Student: A tryptophan on a strand of this acyl-CoA thioesterase from Alphaproteobacteria offers a binder both an aromatic ring and a backbone to pair with. How does our nanobody meet it?

The target is: MSEAPVAQFWFAATALPEHIDELGHVNNKVYVAWAEEAGVRHWRAFATPAEQAQYVWVAARFEMDFLRETKLGETLRVETWLGELRGAHFDRHVRILGADGKERARAKTTWALLDAVKRRPARVPIELAERFARTVC

The starting nanobody is: EVQLVESGGGLVQPGGSLRLSCAASGFTLSDYQMSWVRQAPGKGLEWVSYIFPSYGSINYADSVKGRFTISRDNSKNTLYLQMNSLRAEDTASYYCARGSFFTIGLDVWGQGTLVTVSS

The predicted pose of the binder on its target:
Amino acid sequence: MSEAPVAQFWFAATALPEHIDELGHVNNKVYVAWAEEAGVRHWRAFATPAEQAQYVWVAARFEMDFLRETKLGETLRVETWLGELRGAHFDRHVRILGADGKERARAKTTWALLDAVKRRPARVPIELAERFARTVC
Amino acid sequence: EVQLVESGGGLVQPGGSLRLSCAASGFTLSDYQMSWVRQAPGKGLEWVSYIFPSYGSINYADSVKGRFTISRDNSKNTLYLQMNSLRAEDTASYYCARGSFFTIGLDVWGQGTLVTVSS
């Protein structure tokens, strides 16, 4: 029996009035925005300044399940970790938990590395891949 | 043509305030993630703050939290950084930078504006 993956990075978010749709719950688009933020914040926390200037990640696929409603004022934990790295691609996993520990949403996204100056695909350097995979919040 | 132009830097005493501006052209600023990044003399880049488009959060580096405020004025297509209670360690070139949903990283940078905090 496998244990749930340990998040490499996480942050807290709060369901604000601007997040709430006419049905009284967090709009699905907000979960998408939180998943994007998880990737951005993870990269900025753990990439060196040189790597941040040299590389950009471009989305190749975005998949999300919307599992449970979130109400105004709820606090959420947005967790992320990396999946398998395959050459210039890796998967990123996101899960968004309520205070009750239950998933509100779950995402799997696929990213490709580009050389930021040339705007061309780049192989993920081994040193970067190893450091990024070892990241713990 | 996509451009970001920073202004508002200068010399200020410790404890003082400055407001930096970043005028965007060639795109609608409110559709993009926008960031302030700084580089102290002889140091690497340090992320300062970001603001996400619609539904997104505002966030600050711990070193500036409570002292700096990021904001935008959509009618002027301009990003701001209000810097209060400035300290010597805030001395740096400050850059405005753009990100997008389909990218992780910053794809457009301004030229920077220098802030010097000195007695």

Tutor: Every structure and binding effect here comes from prediction, not measurement. That tryptophan is target W57. Numbering sequentially along each chain, not by an antibody scheme, binder I104 in CDR3 hydrogen-bonds to it backbone to backbone and nestles among target G39, W43, W57 and W111. CDR2 meets a helix carrying target E36, E37 and R41.

Student: Would you expect binder substitutions I104->Y and D107->Q to loosen its hold?

Tutor: Yes, the predicted hold loosens, so the start remains the incumbent, our best design so far. Y104 keeps isoleucine's contacts and adds hydrogen bonds to target R92 and W111, while Q107 rests on target V56. But binder F101 loses contacts with target V32, E36 and F62, suggesting that the larger ring shifts the loop.

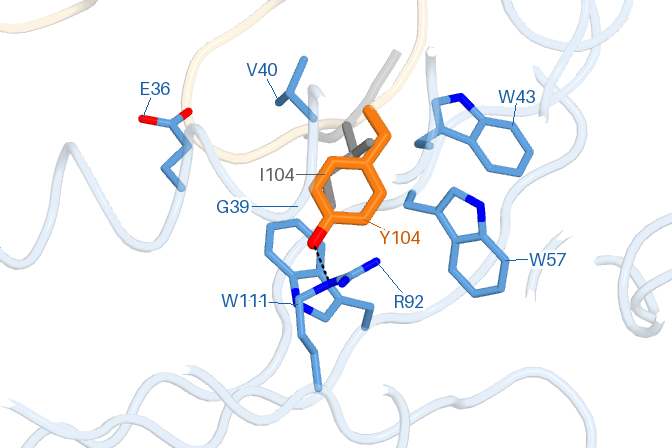
Binder I104->Y near target W43, W57, R92 and W111, with the old side chain gray, the new one orange and target residues blue. These views use one predicted model apiece and draw its polar contacts as dashes; some don't hold up in repeat predictions, and the text doesn't count them.

Student: Is P53->K predicted to strengthen or weaken binding?

Tutor: It is predicted to weaken it, and the incumbent stays. P53 in CDR2 has no consistent target contact, and with lysine the nanobody cannot be placed reliably. The contacts do not explain why.

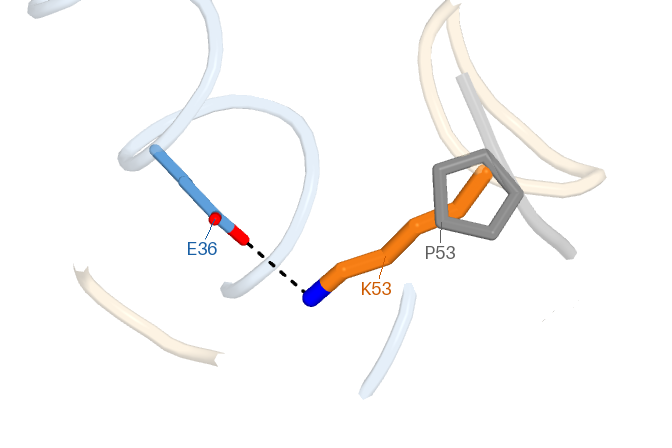
Binder P53->K beside target E36.

Student: Does binding survive Y50->D and L106->F intact?

Tutor: Yes, and predicted binding improves, making this the incumbent. In CDR2, Y50 lies against target E37 and R41 and hydrogen-bonds to both; D50 instead forms a salt bridge with target R44. In CDR3, L106 only grazes the target and F106 finds no lasting partner. Binder D107 also gains a backbone hydrogen bond to target R119. The charge pair is a plausible cause, though neither substitution is isolated.

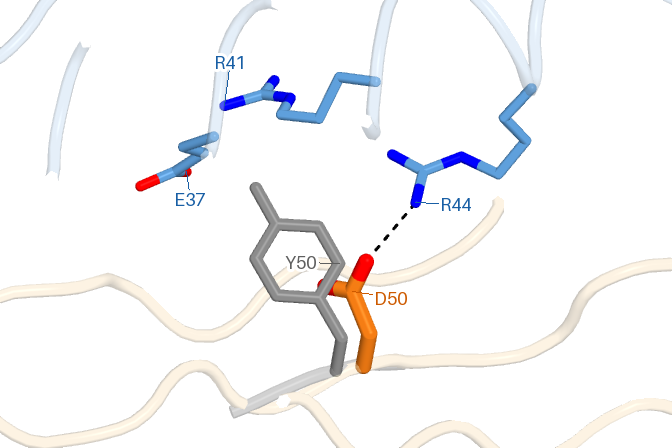
Binder Y50->D with target E37, R41 and R44.

Student: If the incumbent acquires D50->N, F52->G and F101->N, which way does binding move?

Tutor: Sharply downward, most likely, so all are dropped. No dependable arrangement emerges. The substitutions remove the charge facing target R44, the CDR2 ring on target E37 and V40, and the CDR3 ring on target V32, E36 and F62. Any of these losses could matter.

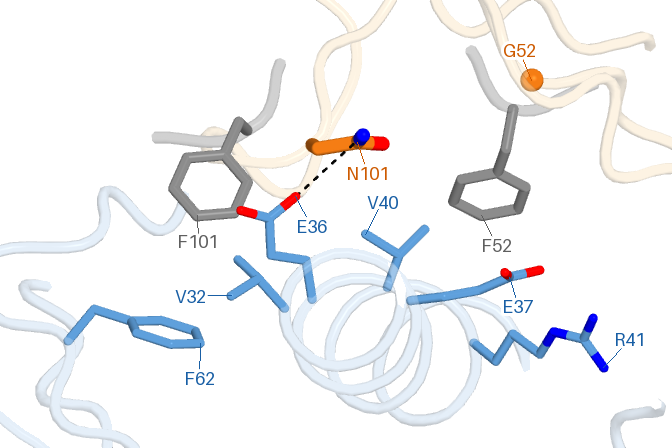
Binder F101->N and F52->G with target V32, E36, E37, V40 and F62.

Student: Would you expect F102->Y to loosen the hold?

Tutor: No, the predicted hold is about the same, and the incumbent stays. Either CDR3 residue pairs its backbone with that of target A59, a bond that needs no hydroxyl. Elsewhere, binder Y55 gains contact with target K29 and binder I104 with target V40, while the bond to target R119 goes.

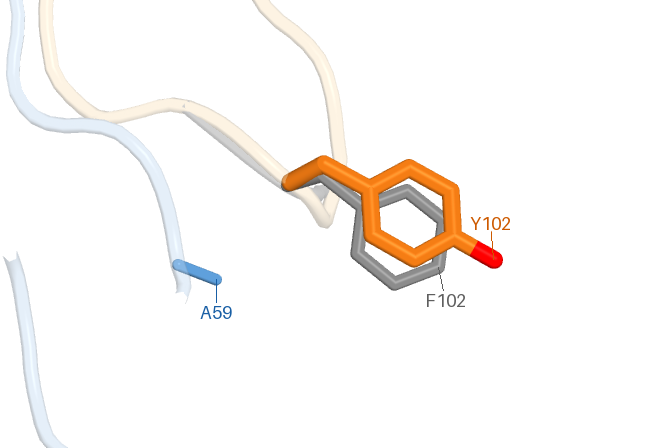
Binder F102->Y beside target A59.

Student: Is G105->L predicted to strengthen or weaken binding?

Tutor: To weaken it greatly, so glycine stays. G105 in CDR3 just brushes target W43 and V56, and the leucine design has no trustworthy placement. Perhaps there is no room for a side chain, or the loop needs a backbone shape that glycine allows.

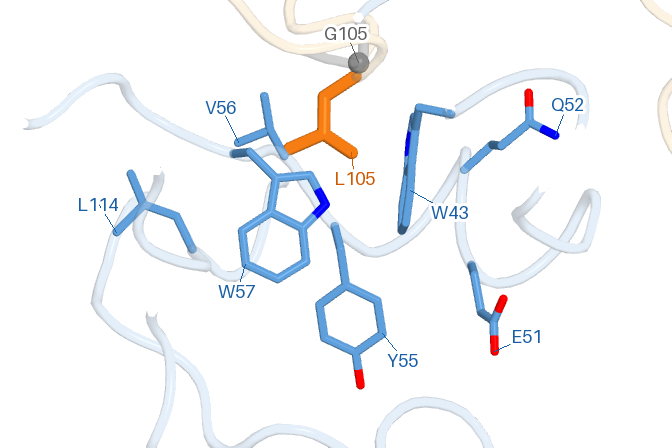
Binder G105->L, overlaid on the earlier design's pose, with target W43, V56, W57 and L114.

Student: Does binding survive P53->K together with D107->L?

Tutor: Yes, and it is predicted to improve, giving a new incumbent. Where proline has no partner, K53 forms a salt bridge with target E36. L107 keeps the backbone bond to target R119 and adds packing against target V56, A116 and R119, a surface that seems to suit leucine better than aspartate. Since P53->K alone hurts the starting design, its effect may depend on its company, or leucine may supply the gain.

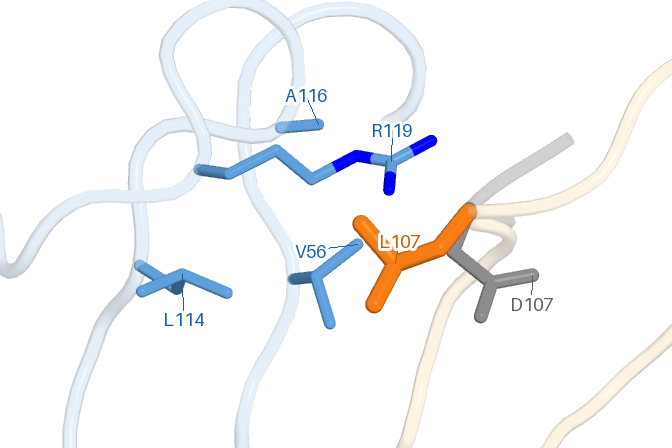
Binder D107->L with target V56, L114, A116 and R119.

Student: Suppose the incumbent takes on F102->Y and I104->F. Where does binding go?

Tutor: Far downward, by prediction, so neither is kept. Binder F102 covers target V32, E36, A59 and F62, and I104 fills the tryptophan-lined pocket; the new design's contacts are uncertain. Given the earlier tolerance of F102->Y, I suspect that a ring at 104 is too bulky.

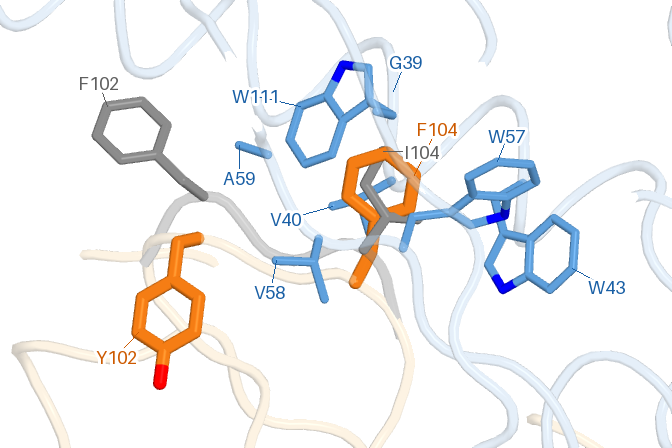
Binder I104->F and F102->Y with target W43, W57, A59 and W111.

Student: Would you expect D50->Y and Y55->G to loosen the hold?

Tutor: Yes, the modelled hold loosens greatly, and the incumbent stands. The design lacks both the charge that pairs with target R44 and the CDR2 ring lying on target H19 and V30. It settles into no clear position, and the two effects cannot be separated.

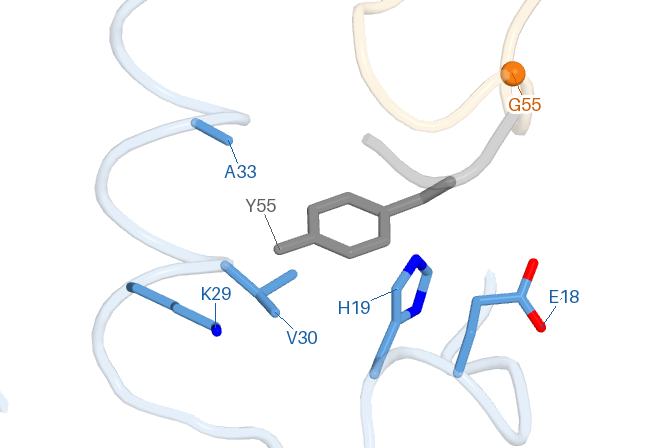
Binder Y55->G, overlaid on the earlier design's pose, with target H19, K29 and V30.

Student: Are S54->G and T103->E predicted to strengthen or weaken binding?

Tutor: To weaken it greatly, so both are discarded. Position 54 in CDR2 has no stable contact either way. In CDR3, T103 skims target V40, V56, W57 and W111, whereas E103 presses on V56. Binder K53 also loses its salt bridge with target E36. A charge in nonpolar surroundings may be costly, and glycine may slacken CDR2.

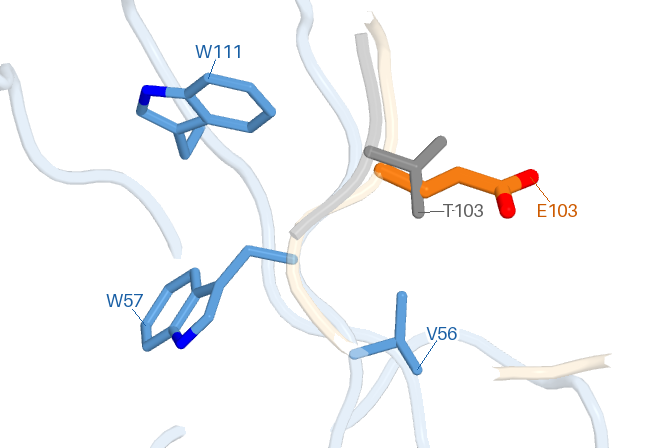
Binder T103->E with target V56, W57 and W111.

Student: Does binding come through D50->L and T103->D intact?

Tutor: No, predicted binding weakens severely, and the incumbent stays. There is no reliable complex to inspect, but leucine cannot form the salt bridge with target R44, and aspartate again brings an acid toward the target's hydrophobic strand residues. Either could be responsible.

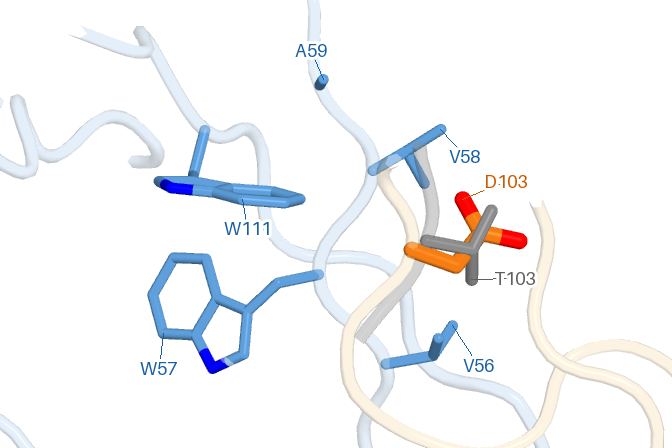
Binder T103->D with target V56, W57, V58 and W111.

Student: If we add F102->M and L107->R, which way does binding move?

Tutor: Downward, most likely, so neither carries forward. M102 keeps the backbone bonds and still touches target A59 and F62, but loses the ring's packing on target V32 and E36. R107 retains target V56 while losing A116 and R119, possibly because the two arginines repel.

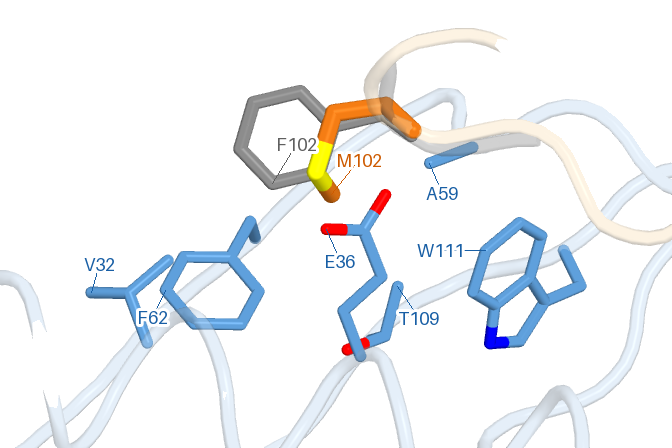
Binder F102->M with target V32, E36, A59 and F62.

Student: Would you expect F102->Y alone to loosen the present incumbent's hold?

Tutor: No, it is predicted to tighten it, and this design becomes the incumbent. Y102 keeps the backbone pairing with target A59 but lacks phenylalanine's other contacts, so the contacts do not explain the gain. The same substitution is neutral in an earlier design, which suggests that the surrounding sequence matters.

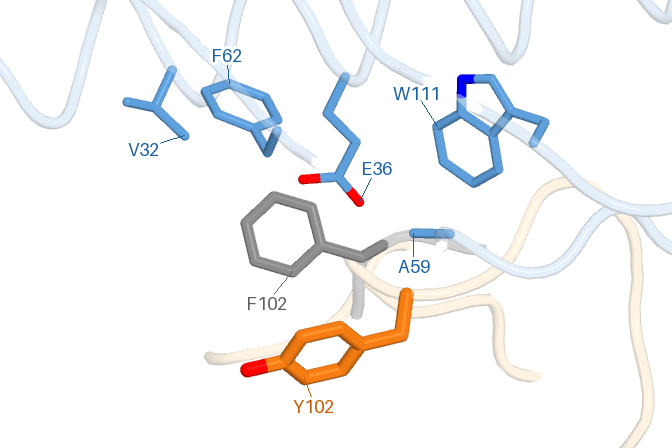
Binder F102->Y with target V32, E36, A59, F62 and W111.

Student: Is the design with Y55->F and G105->D predicted to bind more strongly or more weakly?

Tutor: Much more weakly, with no credible placement, so it is set aside. Binder Y55 lies on target H19 and V30 and makes a backbone hydrogen bond with H19, while G105 grazes target V56. Phenylalanine removes only a hydroxyl, whereas aspartate adds bulk and charge where leucine also fares badly, making G105->D my main suspect.

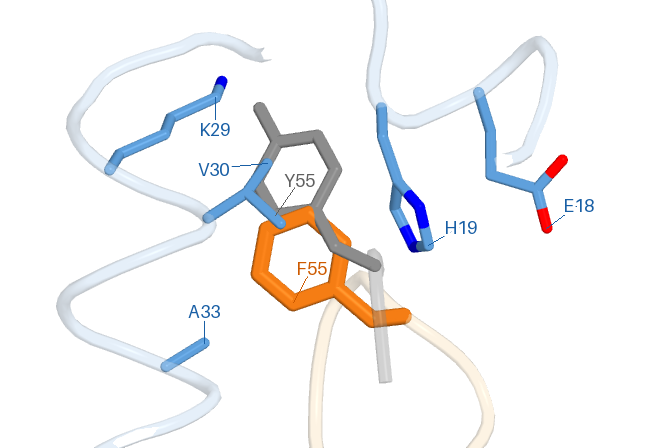
Binder Y55->F with target H19, K29 and V30.

Student: Does binding survive Y55->K, T103->I and F106->Y intact?

Tutor: Yes, and computed binding improves, so this becomes the incumbent. K55 trades target H19 and V30 for packing against E18, an opposite charge, though no salt bridge appears. I103 rests on target V56 as threonine does, perhaps as a better nonpolar match. Y106, like phenylalanine, makes only glancing contact, and binder L107 loses touch with target L114. No single substitution can take the credit.

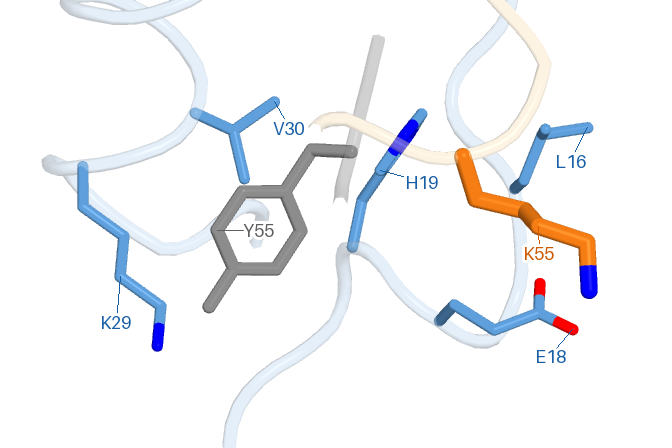
Binder Y55->K with target L16, E18, H19 and V30.

Student: Which design is best overall?

Tutor: That last one, with a confidently modelled interface and far better predicted binding than the start. It carries Y50->D, P53->K, Y55->K, F102->Y, T103->I, L106->Y and D107->L.

Its sequence is: EVQLVESGGGLVQPGGSLRLSCAASGFTLSDYQMSWVRQAPGKGLEWVSDIFKSKGSINYADSVKGRFTISRDNSKNTLYLQMNSLRAEDTASYYCARGSFYIIGYLVWGQGTLVTVSS

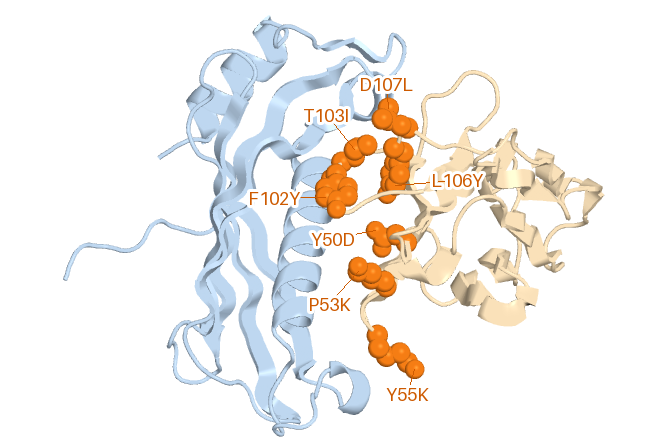
The whole final complex, with the target pale blue, the binder pale orange and side chains that differ from the start as orange spheres.

Student: What does this target want from a binder?

Tutor: The predictions favor a largely hydrophobic CDR3 whose backbone bonds to target A59, W57 and R119 through binder positions 102, 104 and 107. They favor isoleucine at 104 in the tryptophan pocket, phenylalanine at 101 against target V32, E36 and F62, tyrosine at 102 in the later designs, an uncharged residue at 103, glycine at 105, and leucine at 107 over target V56 and A116.

In CDR2, they favor aspartate at 50 facing target R44 and a ring at 52 over target E37 and V40, with polar binder S57 and N59 bonding to target E37. The lysines at 53 and 55 are less certain: both arrive with other substitutions, and K53's salt bridge is absent from the final interface.

They disfavor replacing binder G105. With less certainty, because these substitutions come in groups, they also argue against rings at 104, acids at 103, arginine at 107, and stripping away the charge at 50 or the rings at 52 and 101.